The target is a CENP-V/GFA domain-containing protein from Parerythrobacter.

Target sequence: MSYVCSKPPVWSCSCHCKACQKLSGAPFVSAFSVPSASVEISGETISFTRESDAGNRVRTSSCAHCGTRVFAQSDGAKHLINIFAGTLSDPSGFRPVSNVYLSEAASWIDPPEADFNFPGMPAA

Starting nanobody, numbered sequentially along the chain: QVQLVESGGGLVQAGGSLRLSCAASGNISDYPRVGWYRQTPGSQRELVATIDNYDGNYAGNTNYVDSVKGRFTISGDNAKNTVYLQMSSLKPEDTAVYYCNLLKGSLKYVRHDVYWGQGTQVTVSS

A model of the two together, with the target as the first chain:
């Protein structure tokens, strides 16, 4: 599966919540948010749905062929799609603008530098 | 280089209303997310509201912190390069310096340039 984005991201974050730690097996996951209408997605995906700490349903989609986790969508922000930063063709330029759920962050790692640092979700 | 100038702050009694304005020197239609933040002494800046501006469509693209939902409204006017925060039913806990914020994203490099205004004081007396 593949994706093409036609608009710049509106936001980006590294999410330190326990759910993201369990989902990834890593201390946090990084993603960027783009308008849903600006993304064309091709190929087969497998999806799983969970409830966020804010009470929204979050659907995470992976490539059906290789299992790579690519994007997530939240019922709380249907106009946006969140793309996991590790799936960028060239991730070397990625810089998250925020850290969220720092209150749940793994104690053994320092968060990435970001302009905004929130203990939880800044807004629903 | 974008410069942001906030205005409209001041002293108001509890239950009153204020309208904050954020005038941008550049074209705000180039910024996918515009926001208002507030800060009290000794605390980090707190998000108040955001509005996403893509394809000139602001409808349904707002987000508010729970403490201001139903009382504050963020809006934008691309023709005037201005973002507004209409505040009503003001409470003493809304007392803070309010900052306007623009994020400029890049599709080629997924990162943001972050621009802040100088801030405008809002004081709500009981």
């Amino acid at each position: 599966m593949s994706y093409v984005c036609s608009k710049p991201p509106v936001w980006s974050c590294s999410c330190h919540c326990k759910a993201c730690q369990k989902l990834s097996g890593a201390p946090f996951v990084s993603a960027f948010s783009v308008p849903s209408a600006s993304v064309e997605i091709s190929g087969e995906t497998i999806s799983f749905t969970r409830e966020s700490d804010a009470g929204n349903r979050v659907r995470t989609s992976s490539c059906a062929h290789c299992g790579t986790r690519v994007f997530a969508q939240s019922d709380g922000a249907k106009h946006l799609i969140n793309i996991f930063a590790g799936t960028l063709s060239d991730p070397s330029g990625f810089r998250p603008v925020s850290n969220v759920y720092l209150s749940e962050a793994a104690s053994w790692i320092d968060p990435p530098e970001a302009d905004f640092n929130f203990p939880g979700m800044p807004a629903a | 280089q974008v410069q942001l100038v906030e205005s409209g702050g001041g002293l108001v009694q509890a239950g009153g209303s204020l309208r904050l304005s954020c005038a941008a020197s550049g074209n705000i239609s180039d910024y996918p997310r515009v926001g208002w933040y507030r800060q009290t002494p000794g605390s980090q800046r707190e998000l108040v509201a955001t509005i996403d501006n893509y394809d000139g469509n602001y409808a349904g693209n707002t987000n508010y912190v729970d403490s201001v939902k139903g009382r504050f409204t963020i809006s934008g006017d691309n023709a005037k390069n201005t973002v507004y925060l209409q505040m009503s039913s003001l409470k003493p806990e809304d007392t803070a310096v309010y900052y306007c914020n623009l994020l400029k994203g890049s599709l080629k490099y997924v990162r943001h340039d972050v621009y802040w205004g100088q801030g405008t004081q809002v004081t709500v007396s009981s």

None of these binders has been made or tested, so every structure and binding effect here is a prediction.

Would changing the binder's tyrosine 54 to phenylalanine and glycine 105 to glutamine make it better?

Result: Probably not; it looks far worse. In the starting design, the first baseline, Tyr54 in CDR2 rests against the target's Pro35 and His79, while Gly105 in CDR3 grazes its Pro8 and Pro9. The candidate cannot be placed reliably. The lost hydroxyl may matter, or a side chain at 105 may restrict the loop.

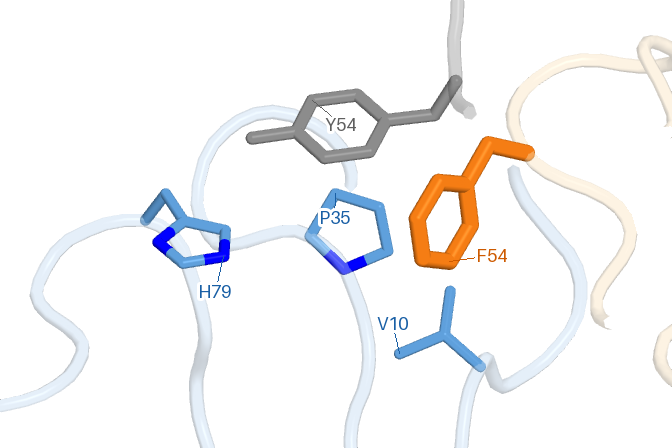
Tyrosine 54 to phenylalanine near target Val10, Pro35 and His79, with the old side chain gray, the new one orange and target residues blue. Throughout, dashed lines are the polar contacts of just the one model drawn; the text counts only contacts that most of the models share.

Would proline 32 to threonine with asparagine 57 to aspartate be considered an affinity-maturing change?

Result: Yes, it is predicted to mature affinity, and it becomes the baseline. In CDR1, Pro32 lies against target Val10, which Thr32 only brushes. Neither residue at 57 holds a steady contact. Elsewhere, binder Tyr109 gains contact with target Gly93 and a backbone hydrogen bond with Phe94, and binder His112 bonds to target Trp11's backbone. Binder Asp52, Val110 and Val114 lose interactions with target His79, Arg95 and Phe116, respectively. Removing proline's rigid ring may let the loops resettle, but neither substitution can take the credit alone.

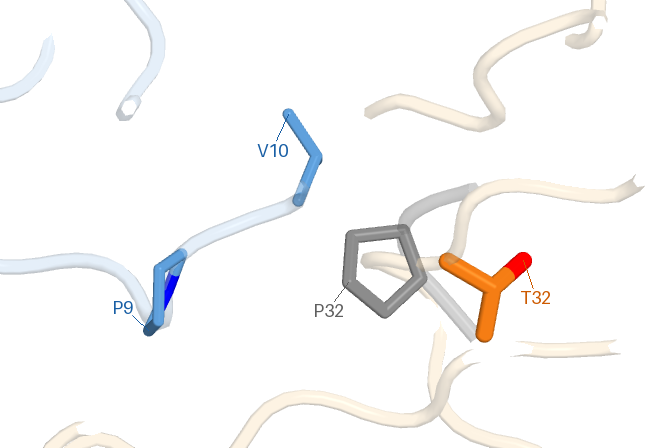
Proline 32 to threonine beside target Pro9 and Val10.

What's the likely effect of arginine 33 to asparagine with leucine 103 to methionine?

Result: Likely a loss in binding. The binder's Arg33 lies against target Trp11, whereas the shorter Asn33 only skims it and Val10. Met103 keeps Leu103's contacts with target Trp11 and Phe116 but not Val97, and binder Asn61 leaves target His79. Poorer coverage of this hydrophobic patch may explain the loss.

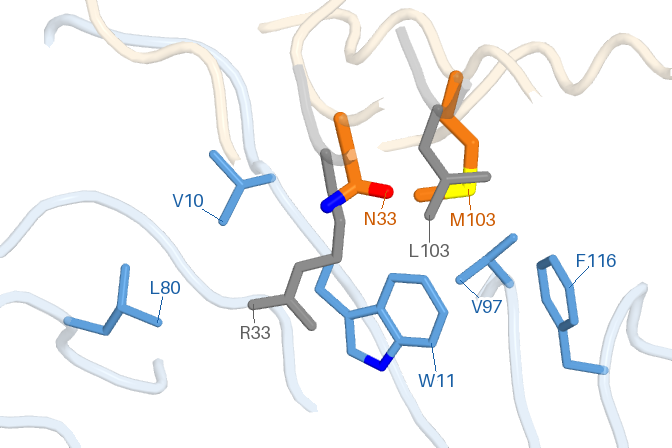
Arginine 33 to asparagine and leucine 103 to methionine near target Val10, Trp11, Val97 and Phe116.

What is the expected affinity change for the glycine 105 to alanine, arginine 111 to isoleucine variant?

Result: A large decrease, with no dependable bound model. The binder's Arg111 in CDR3 lies against target Arg95 despite their like charges. Arginines can stack their flat ends, which isoleucine cannot imitate. However, this candidate also gives up Gly105, so the lost flexibility could be responsible.

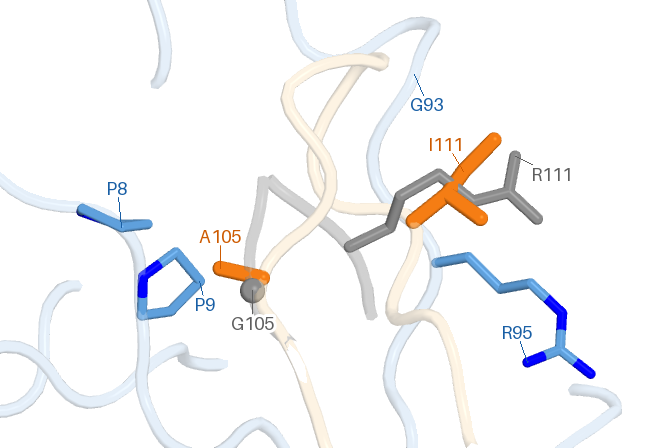
Glycine 105 to alanine and arginine 111 to isoleucine, overlaid on the baseline near target Pro8, Pro9, Gly93 and Arg95.

Would glycine 56 to serine with serine 106 to aspartate make the binder better?

Result: Probably, yes, and both join the baseline. Position 56 has no lasting target contact before or after, and Asp106, like Ser106, only grazes target Pro8 and Pro9. Binder Tyr58, however, gains contact with target Pro35. The benefit may be indirect, perhaps through the shape of CDR2.

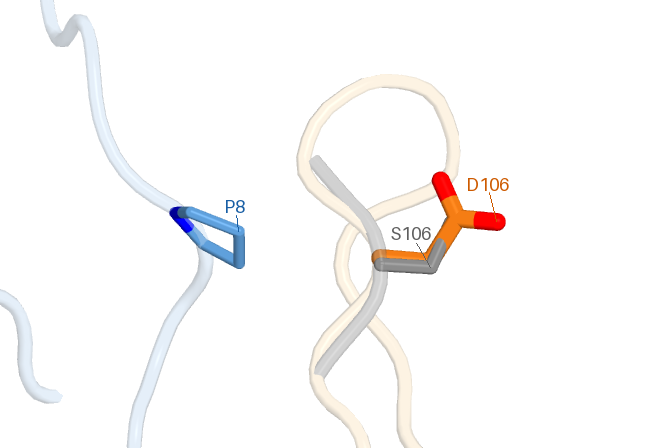
Serine 106 to aspartate near target Pro8.

Would asparagine 101 to tryptophan with arginine 111 to glutamate count as affinity maturation?

Result: No, it is predicted to erode affinity sharply. Glutamate might seem a natural partner for target Arg95, but no credible complex emerges. The binder's Asn101 only brushes target Phe116, and a bulky tryptophan may not fit there, so the charge reversal cannot be judged alone.

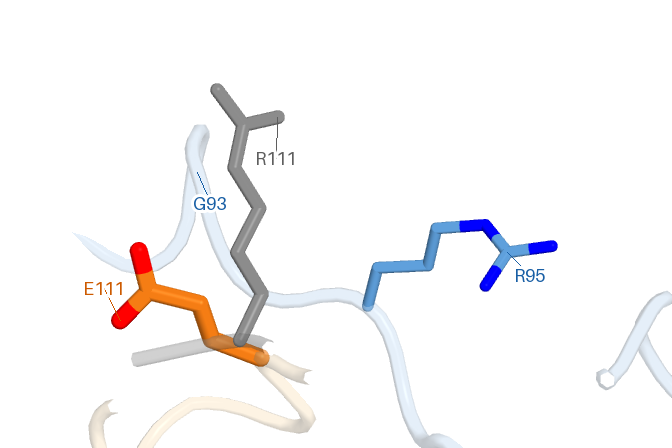
Arginine 111 to glutamate, overlaid on the baseline near target Gly93 and Arg95.

What's the likely effect of tyrosine 58 to proline with tyrosine 109 to phenylalanine?

Result: Likely a loss in binding. The binder's Tyr58 covers target Lys7, Val10 and Pro35 and hydrogen-bonds to Pro8's backbone. Pro58 keeps none of this, although binder Asp52 regains its bond to target His79. Phe109 preserves Tyr109's interactions with target Gly93 and Phe94, making position 58 the likelier cause.

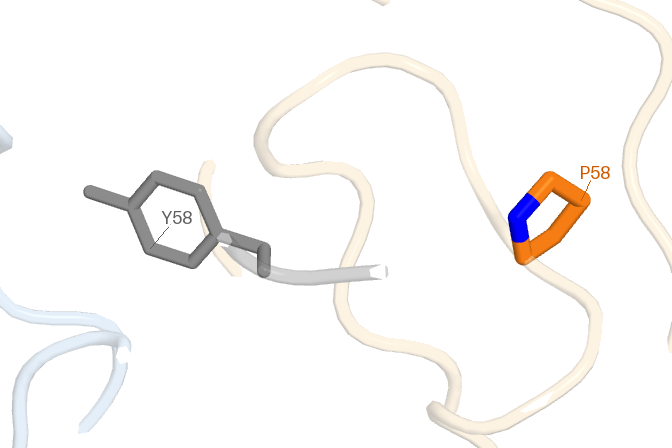
Tyrosine 58 to proline, with the baseline overlaid on the candidate and no target residue near enough to draw.

What is the expected affinity change for the leucine 107 to asparagine, valine 114 to proline variant?

Result: A large decrease, and its placement is uncertain. The binder's Leu107 lies along the target from Cys5 to Pro8, and Val114 meets target Asp115. Asparagine removes nonpolar surface, while proline removes a backbone hydrogen-bond donor and could distort CDR3. Either might be costly.

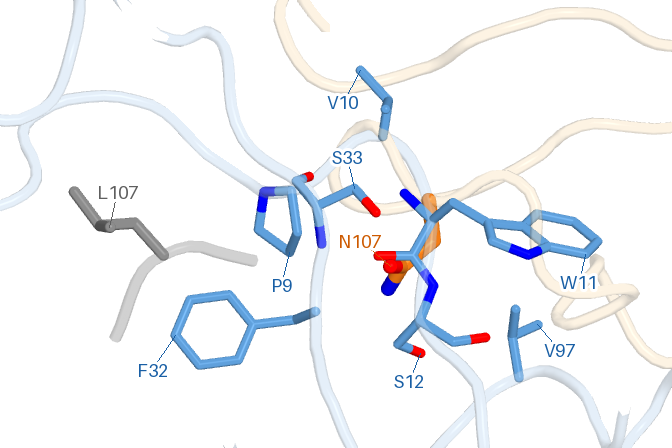
Leucine 107 to asparagine, overlaid on the baseline near target Pro9, Val10, Trp11 and Phe32.

Would aspartate 57 to glutamate with valine 110 to tyrosine make the binder better?

Result: Probably not; it looks worse. In this baseline, Asp57 touches target Lys7 and Pro35; the longer Glu57 holds neither. The binder's Val110 nestles among target Phe32, Leu88 and Phe94. Tyr110 keeps the first two and reaches Cys5 and Pro9 but loses Phe94, suggesting that a large ring suits this site less well.

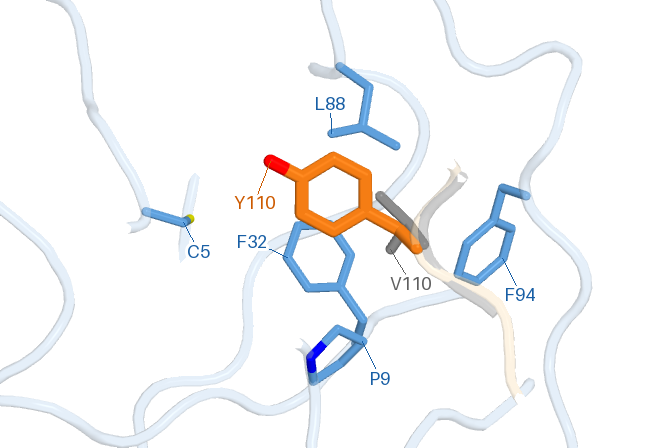
Valine 110 to tyrosine among target Cys5, Pro9, Phe32, Leu88 and Phe94.

Would threonine 32 to aspartate with histidine 112 to phenylalanine be an affinity-maturing change?

Result: No, predicted affinity falls steeply. The binder's Thr32 now sits against target Pro8, Pro9 and Val10, and both it and His112 hydrogen-bond to Pro9's backbone. Asp32 merely skims Pro8. Phe112 stays against target Pro9 and Trp11 and trades Val10 for Val97, but both hydrogen bonds disappear, plausibly loosening the fit. Binder Asp55 also loses its salt bridge to target Lys7, while binder Arg33 and Tyr58 leave target Val10 and Pro35, respectively.

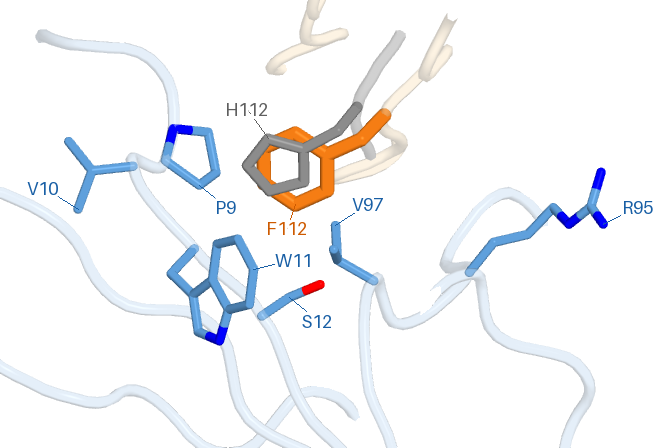
Histidine 112 to phenylalanine near target Pro9, Val10, Trp11 and Val97.

What's the likely effect of threonine 32 to isoleucine with arginine 111 to asparagine?

Result: Likely a large loss in binding, with no trustworthy arrangement on the target. Isoleucine keeps threonine's branching but lacks a hydroxyl to offer target Pro9's backbone. Asparagine is polar but may be too short to lie along target Arg95. Their effects cannot be separated.

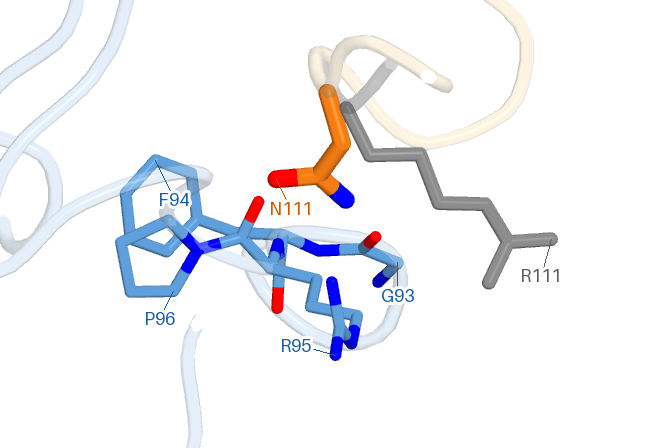
Arginine 111 to asparagine, overlaid on the baseline near target Gly93, Phe94 and Arg95.

What is the expected affinity change for the tyrosine 109 to methionine, arginine 111 to leucine variant?

Result: A large decrease, without a reliable bound structure. Both binder residues meet the target loop from Gly93 to Arg95. Methionine could in principle keep Tyr109's backbone bond with target Phe94, so the missing ring or the missing arginine seems the likelier problem.

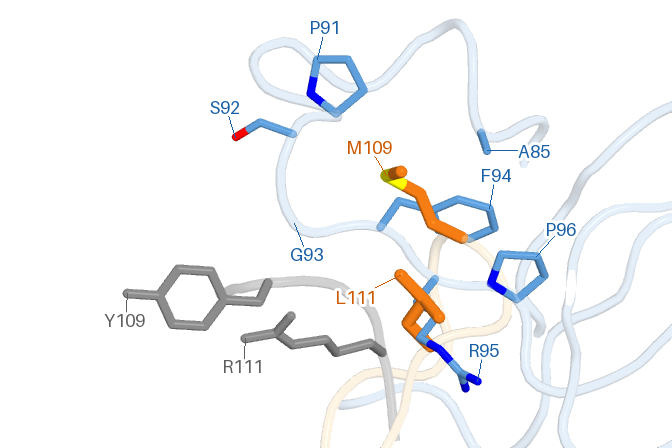
Tyrosine 109 to methionine and arginine 111 to leucine, overlaid on the baseline near target Gly93, Phe94 and Arg95.

Would tyrosine 58 to arginine with arginine 111 to leucine make the binder better?

Result: Probably not; it looks far worse, and the model finds no convincing fit. Arg58 would replace a well-seated ring with a positive charge near target Lys7. Yet Leu111 also does badly with a different partner, strengthening the suspicion that the binder needs Arg111.

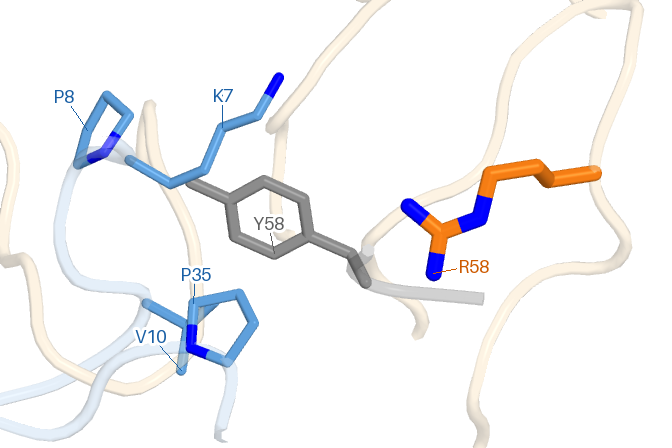
Tyrosine 58 to arginine, overlaid on the baseline near target Lys7, Pro8, Val10 and Pro35.

Would leucine 103 to phenylalanine with aspartate 106 to methionine mature affinity?

Result: No, a severe drop is predicted, and the binding geometry is unresolved. The binder's Leu103 rests against target Trp11, where leucine's shape may matter more than hydrophobicity alone. Asp106 has only glancing contact with target Pro8 and Pro9, which says little about methionine's effect.

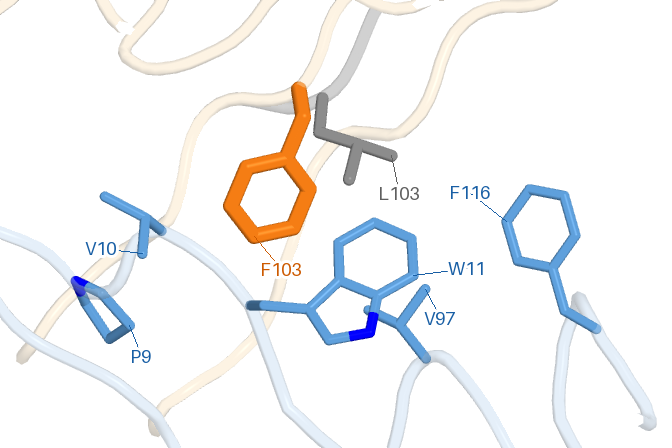
Leucine 103 to phenylalanine near target Trp11, Val97 and Phe116.

What's the likely effect of threonine 32 to phenylalanine with valine 110 to isoleucine?

Result: Likely a loss in binding. Ile110 retains contact with target Phe32, Leu88 and Phe94. The binder's new Phe32 loses the bond to target Pro9 and only brushes Val10, so it is the stronger suspect. Binder Tyr31 gains target Lys7, Pro8 and Pro35, but binder Arg33, Tyr58 and Val114 each give up a contact.

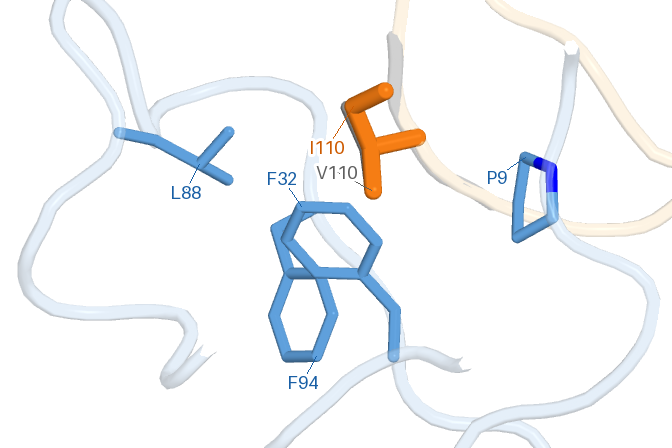
Valine 110 to isoleucine among target Pro9, Phe32, Leu88 and Phe94.

What is the expected affinity change for the threonine 32 to glutamate, valine 114 to aspartate variant?

Result: A large decrease, with no well-defined complex. Glu32 would bring a charge against the target's nonpolar Pro8, Pro9 and Val10, and Asp114 could repel target Asp115. Either might disrupt the fit.

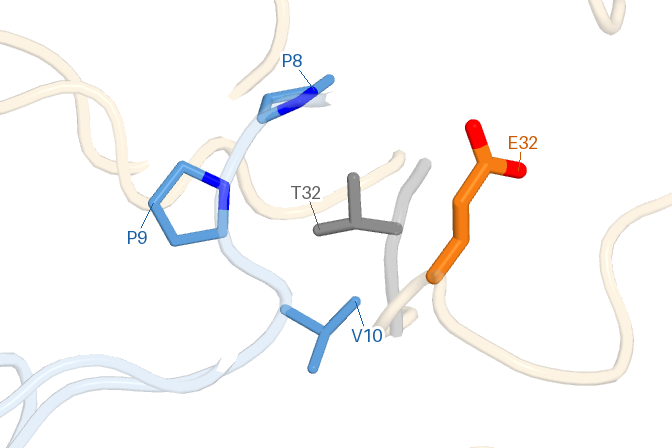
Threonine 32 to glutamate beside target Pro8, Pro9 and Val10.

The best design carries proline 32 to threonine, glycine 56 to serine, asparagine 57 to aspartate and serine 106 to aspartate. It is predicted to bind far better than the start, with a confidently modelled interface.

Final sequence: QVQLVESGGGLVQAGGSLRLSCAASGNISDYTRVGWYRQTPGSQRELVATIDNYDSDYAGNTNYVDSVKGRFTISGDNAKNTVYLQMSSLKPEDTAVYYCNLLKGDLKYVRHDVYWGQGTQVTVSS

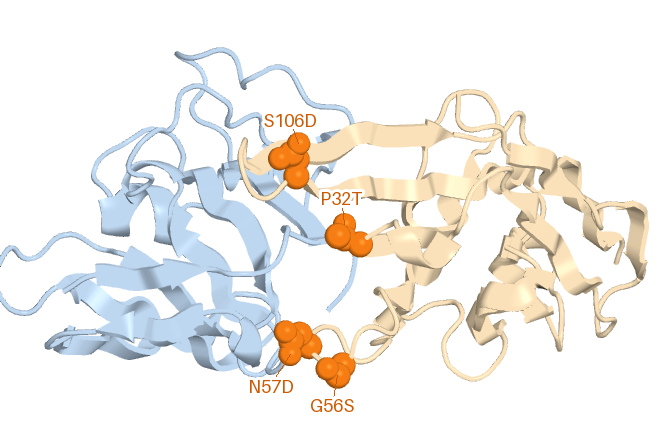
The final complex, with the target pale blue, the binder pale orange and side chains that differ from the start as orange spheres.

The predictions favor a binder that closely covers the target from Cys5 to Trp11. That means a small hydrogen-bonding threonine at 32 and histidine at 112 for Pro9's backbone, tyrosine at 58 and aspartates at 55 and 57 around Lys7, leucine at 107 along Cys5 to Pro8, and arginine at 33 and leucine at 103 against Trp11. They also favor a compact hydrophobic residue at 110 among target Phe32, Leu88 and Phe94, an aromatic at 109 and arginine at 111 beside target Arg95. Framework Tyr37 and Trp116 add contact with target Phe116.

The models argue against replacing the binder's Arg111, Gly105 or Tyr58, placing bulk or charge at 32, and putting proline or an acid at 114. Because all substitutions come in pairs, each preference remains an inference.